# Mutating a nanobody against redox-active disulfide protein 2

This site on redox-active disulfide protein 2, from Bacteroidales, posed a mixed chemical problem. A greasy, methionine-rich helix lay beside loops bearing acidic side chains and exposed backbone, and a binder had to cover nonpolar surface without stranding polar groups away from water.

Target sequence: MEIKVLGPGCAKCKSTYNVIEKVLKENDIDAKLTKVDDIMEMMNYNIMTSPAVVIDEVVKLKGKVPTESEVKELLGI

Starting nanobody (VHH): EVQLVESGGGLVQTGDSLRLSCAASGSTSDIYIMAWFRQAPGKQRELVARVRRGRPPEYADFAKVRFTISRDTAKQTVYLQMSSLRPEDTAVYYCAVHTEDYLYWGQGTQVTVSS

Folding the sequences together gives this model.
Amino acid sequence: MEIKVLGPGCAKCKSTYNVIEKVLKENDIDAKLTKVDDIMEMMNYNIMTSPAVVIDEVVKLKGKVPTESEVKELLGI
Amino acid sequence: EVQLVESGGGLVQTGDSLRLSCAASGSTSDIYIMAWFRQAPGKQRELVARVRRGRPPEYADFAKVRFTISRDTAKQTVYLQMSSLRPEDTAVYYCAVHTEDYLYWGQGTQVTVSS
């Protein structure tokens, strides 16, 4: 499982990364969590808004910082 | 919302220099990335250079020696100084600006380098 947090590296992007990282650690989930600030990669997903969350090449969330509960839902836990 | 105005393109000869400008206006206080991209006919758009808040400038390999990106924070303008231009630098050059929430593109400015 690969999870990408897309955005320019602002506070919202950092918060999104941190919430996901916390949920992964607390639930012992082995996933690759990556920050992506490459504009061309964002364009390949047709993403113009940030932060965004992509899981296994599927866009799951755009334009908001998820709560821990929302992250669990996206992960199926 | 951010508006981008690009200028400085044109027809030049091999070995010439050009300076491209991109002025950002509107809601510019939350700009995190200002960048230049280029797209030659039949090719994918590619990064030339970018500046990120709190980070040194970054360059594509082809640009490291000949091109310099800089910004004027007071004018919210990003520049691309291109030196020793070659025919392979012929492309439409695009300004890109990424705010906290949204990615904006300029309409592009044509640079044509004749041999």

Numbering runs sequentially along each chain, with no antibody scheme. All structures and binding effects were computed rather than measured.

Trial 1. With D101T+L103S, both in CDR3, the modelled interface deteriorated, and the starting design remained the running best. Asp101 had formed a salt bridge with target Lys12, while Leu103 had rested against target Ile39, Met43 and Met48. No reliable pose emerged, and losing either the charge or the nonpolar bulk could have been responsible.

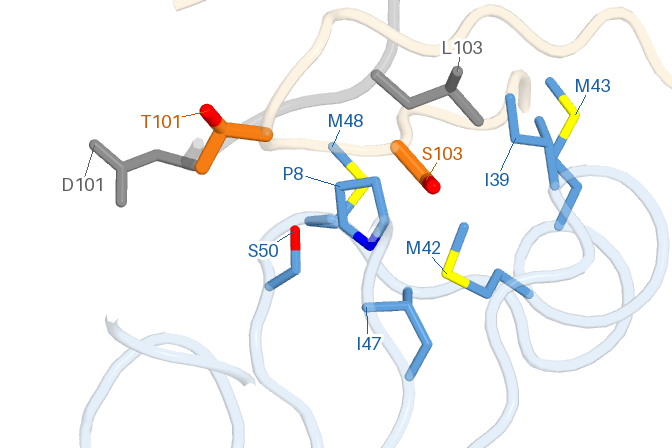
D101T+L103S near target Ile39, Met43, Met48 and Ser50, with old side chains gray, new ones orange and target residues blue. In every panel, a dashed line is a polar contact in that particular model; the description keeps to bonds found in a majority of the models.

Trial 2. I33M+Y102R was computed to be favorable and became the running best. In CDR1, Met33 reached target Ile39 where isoleucine had touched Pro8. Arg102 only grazed target Met48 and Thr49, against which tyrosine had packed. Elsewhere, binder Arg52, Arg55 and His98 gained hydrogen bonds to target Pro8, Gly9 and Ser50, respectively, perhaps outweighing contacts lost by His98 and Glu100. Neither mutation could be credited alone.

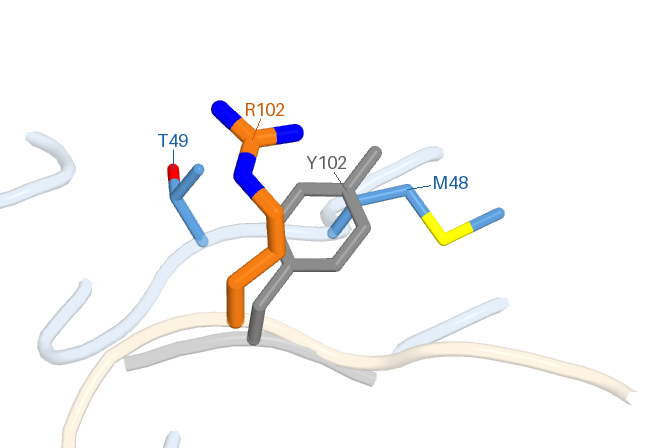
Y102R beside target Met48 and Thr49.

Trial 3. D101K+L103Y was computed to be unfavorable and was dropped. Lys101 kept the backbone pairing with target Ser50. Tyr103 touched more of the target and hydrogen-bonded to its Ile47 backbone, but lost the main-chain bond to Met48. The larger ring may have displaced CDR3, though the charge reversal could also have mattered.

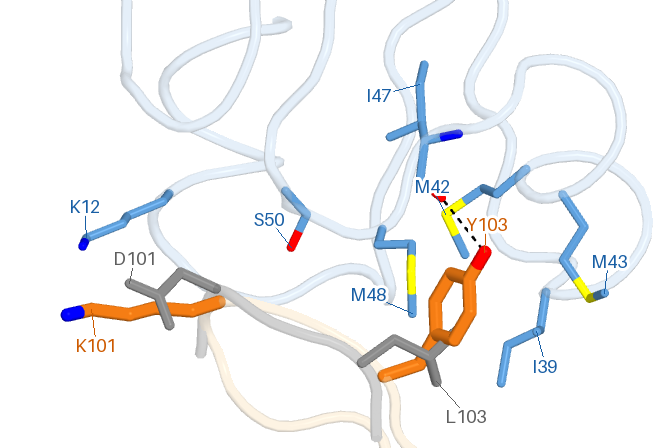
D101K+L103Y with target Lys12, Ile47, Met48 and Ser50.

Trial 4. Under M33R+D101L, the modelled interface deteriorated sharply. Met33 had lain against target Ile39, and Asp101 had paired with the backbone of target Ser50. A charge beside the nonpolar helix was a plausible liability, but there was no dependable pose to confirm it.

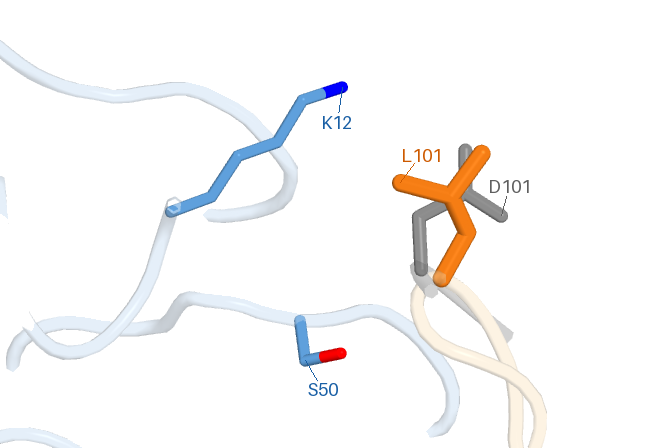
D101L near target Lys12 and Ser50.

Trial 5. Y32L+R102M was computed to be strongly unfavorable, leaving the nanobody's placement uncertain. In CDR1, Tyr32 had covered target Pro8, Gly9 and Cys10 and hydrogen-bonded to the Gly9 backbone. Since Arg102 had made little contact, losing the flat ring against this loop seemed the likelier cause.

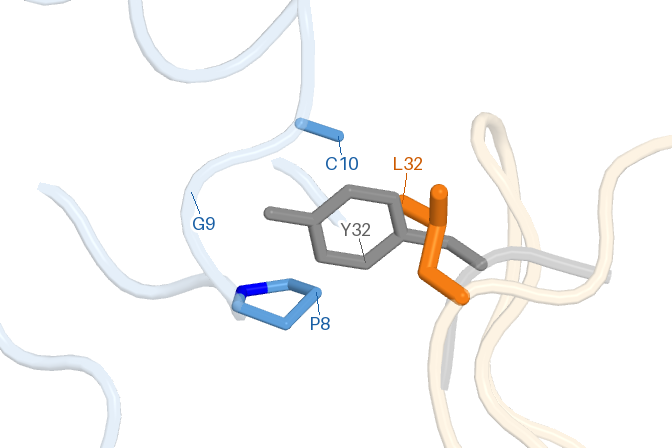
Y32L against target Pro8, Gly9 and Cys10.

Trial 6. After R50G+L103G, the modelled interface deteriorated greatly, with no trustworthy pose. Arg50 in CDR2 had held target Asp37 through a salt bridge and a hydrogen bond to its backbone, and Leu103 had covered target Ile39 and Met48. The glycines presumably removed a polar and a hydrophobic anchor together.

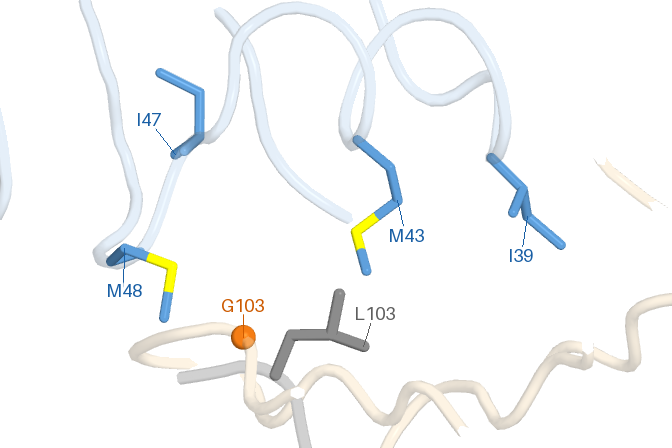
L103G near target Ile39, Met43 and Met48.

Trial 7. R52L+R102G came out highly unfavorable in the computation, which found no convincing arrangement. Arg52 in CDR2 had engaged the target's Asp37 carboxylate and Pro8 backbone, interactions that a leucine side chain cannot supply. Glycine at the lightly engaged position 102 may also have loosened CDR3.

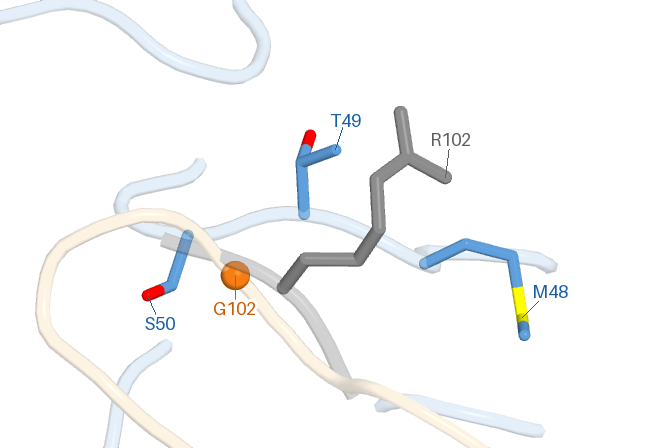
R102G beside target Met48, Thr49 and Ser50.

Trial 8. With M33I+H98W, the modelled interface improved greatly, and both mutations were carried forward. His98 in CDR3 had touched target Pro8 and hydrogen-bonded to Ser50. Tryptophan kept both interactions and extended to target Gly7, Asp37, Ile39 and Met42, while the restored Ile33 left Ile39 for Pro8. Some contacts elsewhere were traded, including the loss of hydrogen bonds from binder Tyr32 and Arg52. An indole, broad and nonpolar yet able to donate a hydrogen bond, probably suited this junction of loops and helix, although its effect was not isolated.

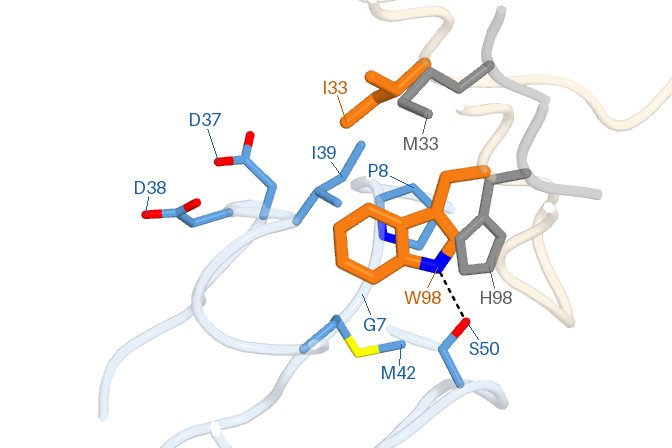
M33I+H98W among target Pro8, Asp37, Ile39, Met42 and Ser50.

Trial 9. I33P+W98Y was computed to be very unfavorable and gave no reliable pose. Tyrosine may have been unable to span target Pro8, Met42 and Ser50 as the indole had, and proline may have distorted CDR1 where Ile33 had met target Pro8.

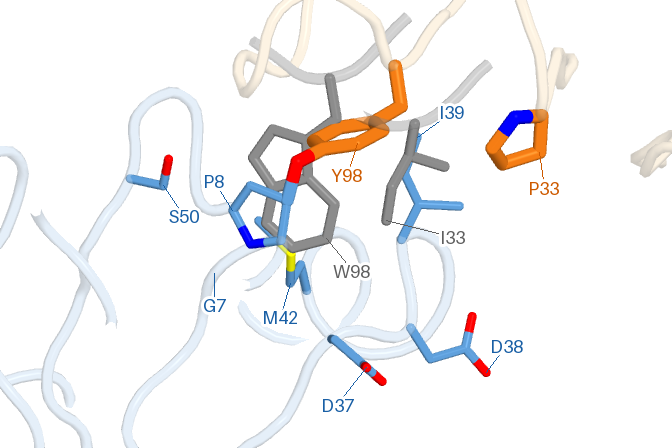
I33P+W98Y among target Pro8, Ile39, Met42 and Ser50.

Trial 10. G54D+R102Y left the modelled interface essentially unchanged, so the running best stood. Position 54 in CDR2 made no persistent target contact with either residue. Tyr102 lay against target Met48 and Thr49, where arginine had met only Thr49, suggesting that this position accepted either large side chain.

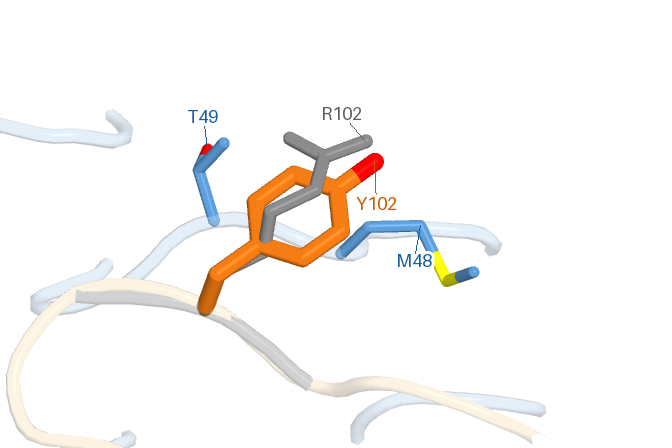
R102Y beside target Met48 and Thr49.

Trial 11. D30N+L103I was computed to be favorable and became the running best. Residue 30 in CDR1 had no lasting target contact before or after. Ile103 kept the packing against target Ile39 and Met42 and the main-chain bond to Met48, but no longer packed against Met48. Binder Trp98 added target Asp38, while binder Glu100 lost a hydrogen bond to target Ser50. These small shifts did not clearly explain the gain.

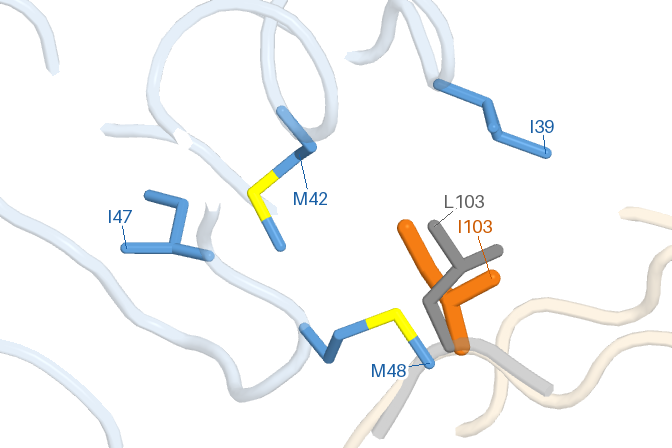
L103I near target Ile39, Met42 and Met48.

Trial 12. With I33Q+R102N, the modelled interface deteriorated. Gln33 exchanged the contact with target Pro8 for one with Ile39 and a hydrogen bond to the Asp37 backbone. Asn102 merely brushed target Met48, Thr49 and Ser50, where arginine had packed against the first two. The new bond perhaps failed to repay the lost packing and the cost of desolvating an amide.

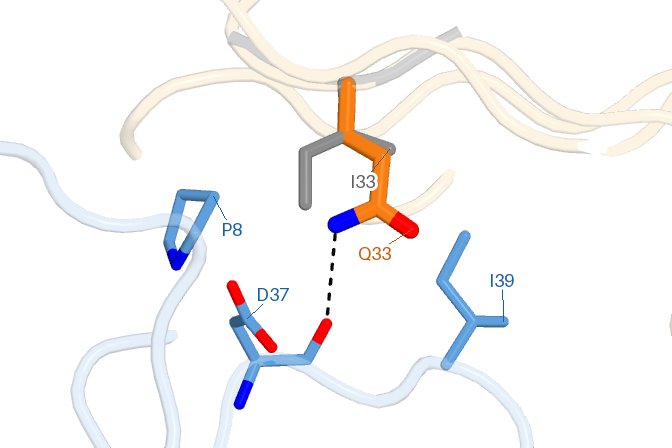
I33Q with target Pro8, Asp37 and Ile39.

Trial 13. W98N+I103W was computed to be severely unfavorable, and the nanobody could not be placed with confidence. Asparagine was probably too small for the space Trp98 had filled between target Pro8 and Met42, while tryptophan at 103 may have crowded target Ile39 and Met42.

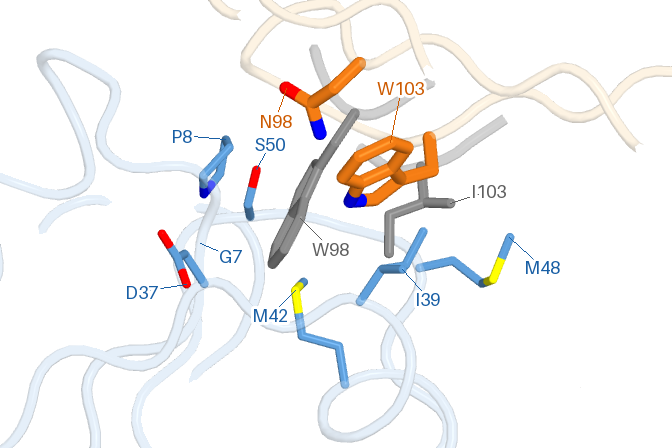
W98N+I103W among target Pro8, Ile39, Met42 and Met48.

Trial 14. D101E+R102G made the modelled interface deteriorate steeply. Glu101 kept the negative charge but lost both the salt bridge to target Lys12 and the backbone pairing with Ser50. Gly102 only skimmed target Met48, Thr49 and Ser50, and framework Trp105 lost target Met43. Charge alone was apparently insufficient, though either the longer acid or the flexible glycine could have unseated the loop.

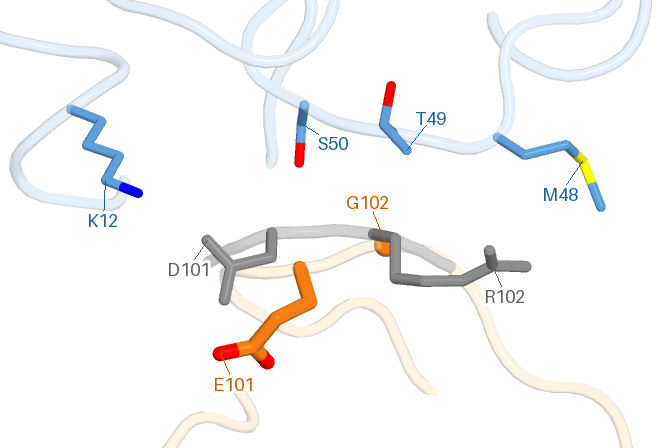
D101E+R102G near target Lys12, Met48, Thr49 and Ser50.

Trial 15. R52E+W98R was computed to be strongly unfavorable, with no credible pose. Glu52 put an acid where arginine had paired with target Asp37, probably causing repulsion. Arg98 brought a charge to the partly nonpolar space that the indole had occupied beside target Pro8, Ile39 and Met42.

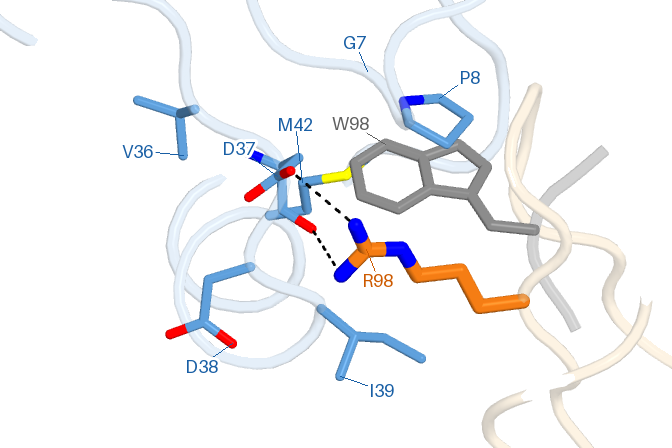
W98R among target Pro8, Asp37, Ile39 and Met42.

Trial 16. Following T99L+D101N, the modelled interface deteriorated greatly and the pose was uncertain. Thr99 in CDR3 had scarcely reached target Pro8 and Ser50, whereas Asp101 had bonded to target Lys12 and Ser50. Neutralizing the aspartate would have removed the salt bridge, though leucine's bulk may have contributed.

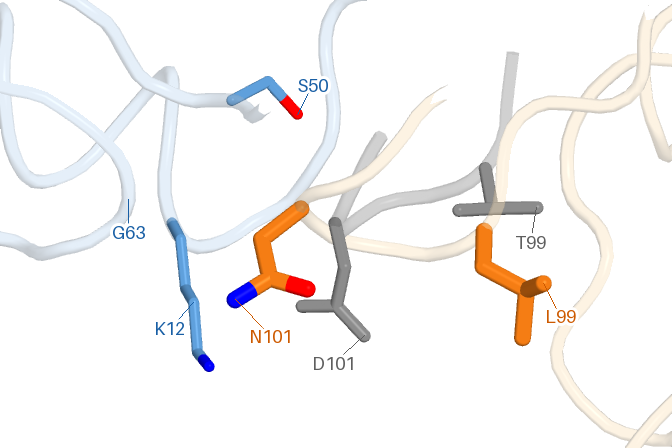
T99L+D101N near target Lys12, Ser50 and Gly63.

The overall best was the design from trial 11, whose confidently modelled interface was greatly improved over the start. It carried D30N+H98W+Y102R+L103I, position 33 having returned to isoleucine.

Final nanobody: EVQLVESGGGLVQTGDSLRLSCAASGSTSNIYIMAWFRQAPGKQRELVARVRRGRPPEYADFAKVRFTISRDTAKQTVYLQMSSLRPEDTAVYYCAVWTEDRIYWGQGTQVTVSS

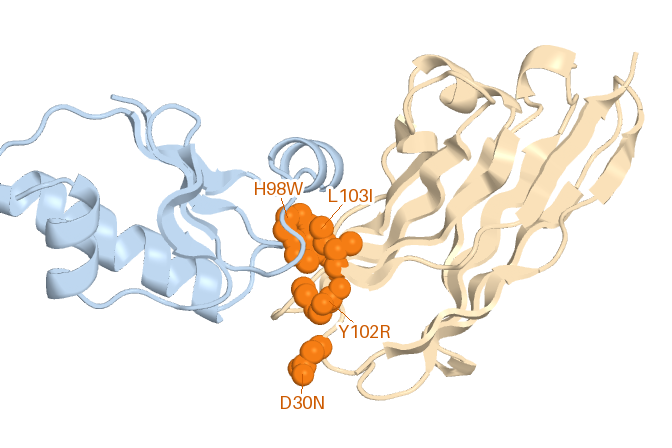
The final complex, with the target pale blue, the binder pale orange and side chains that differ from the start as orange spheres.

The predictions favored a binder with a hydrophobic center and well-placed charges around it. Tryptophan at 98 spanned the target's loops and helix, and a medium-sized aliphatic residue at 103 joined framework Phe37 and Trp105 around target Ile39. Tyr32 and Ile33 covered the target's Pro8 loop, Arg50 and Arg52 paired with target Asp37, and Asp101 met target Lys12. The CDR3 backbone at 101 and 103 bonded to target Ser50 and Met48, with arginine or tyrosine apparently acceptable at 102.

The predictions disfavored designs that replaced Trp98, Tyr32, Asp101, Arg50 or Arg52, shrank residue 102, or made residue 103 tiny or aromatic. Because every mutation came with a partner, these preferences remained inferences about individual positions.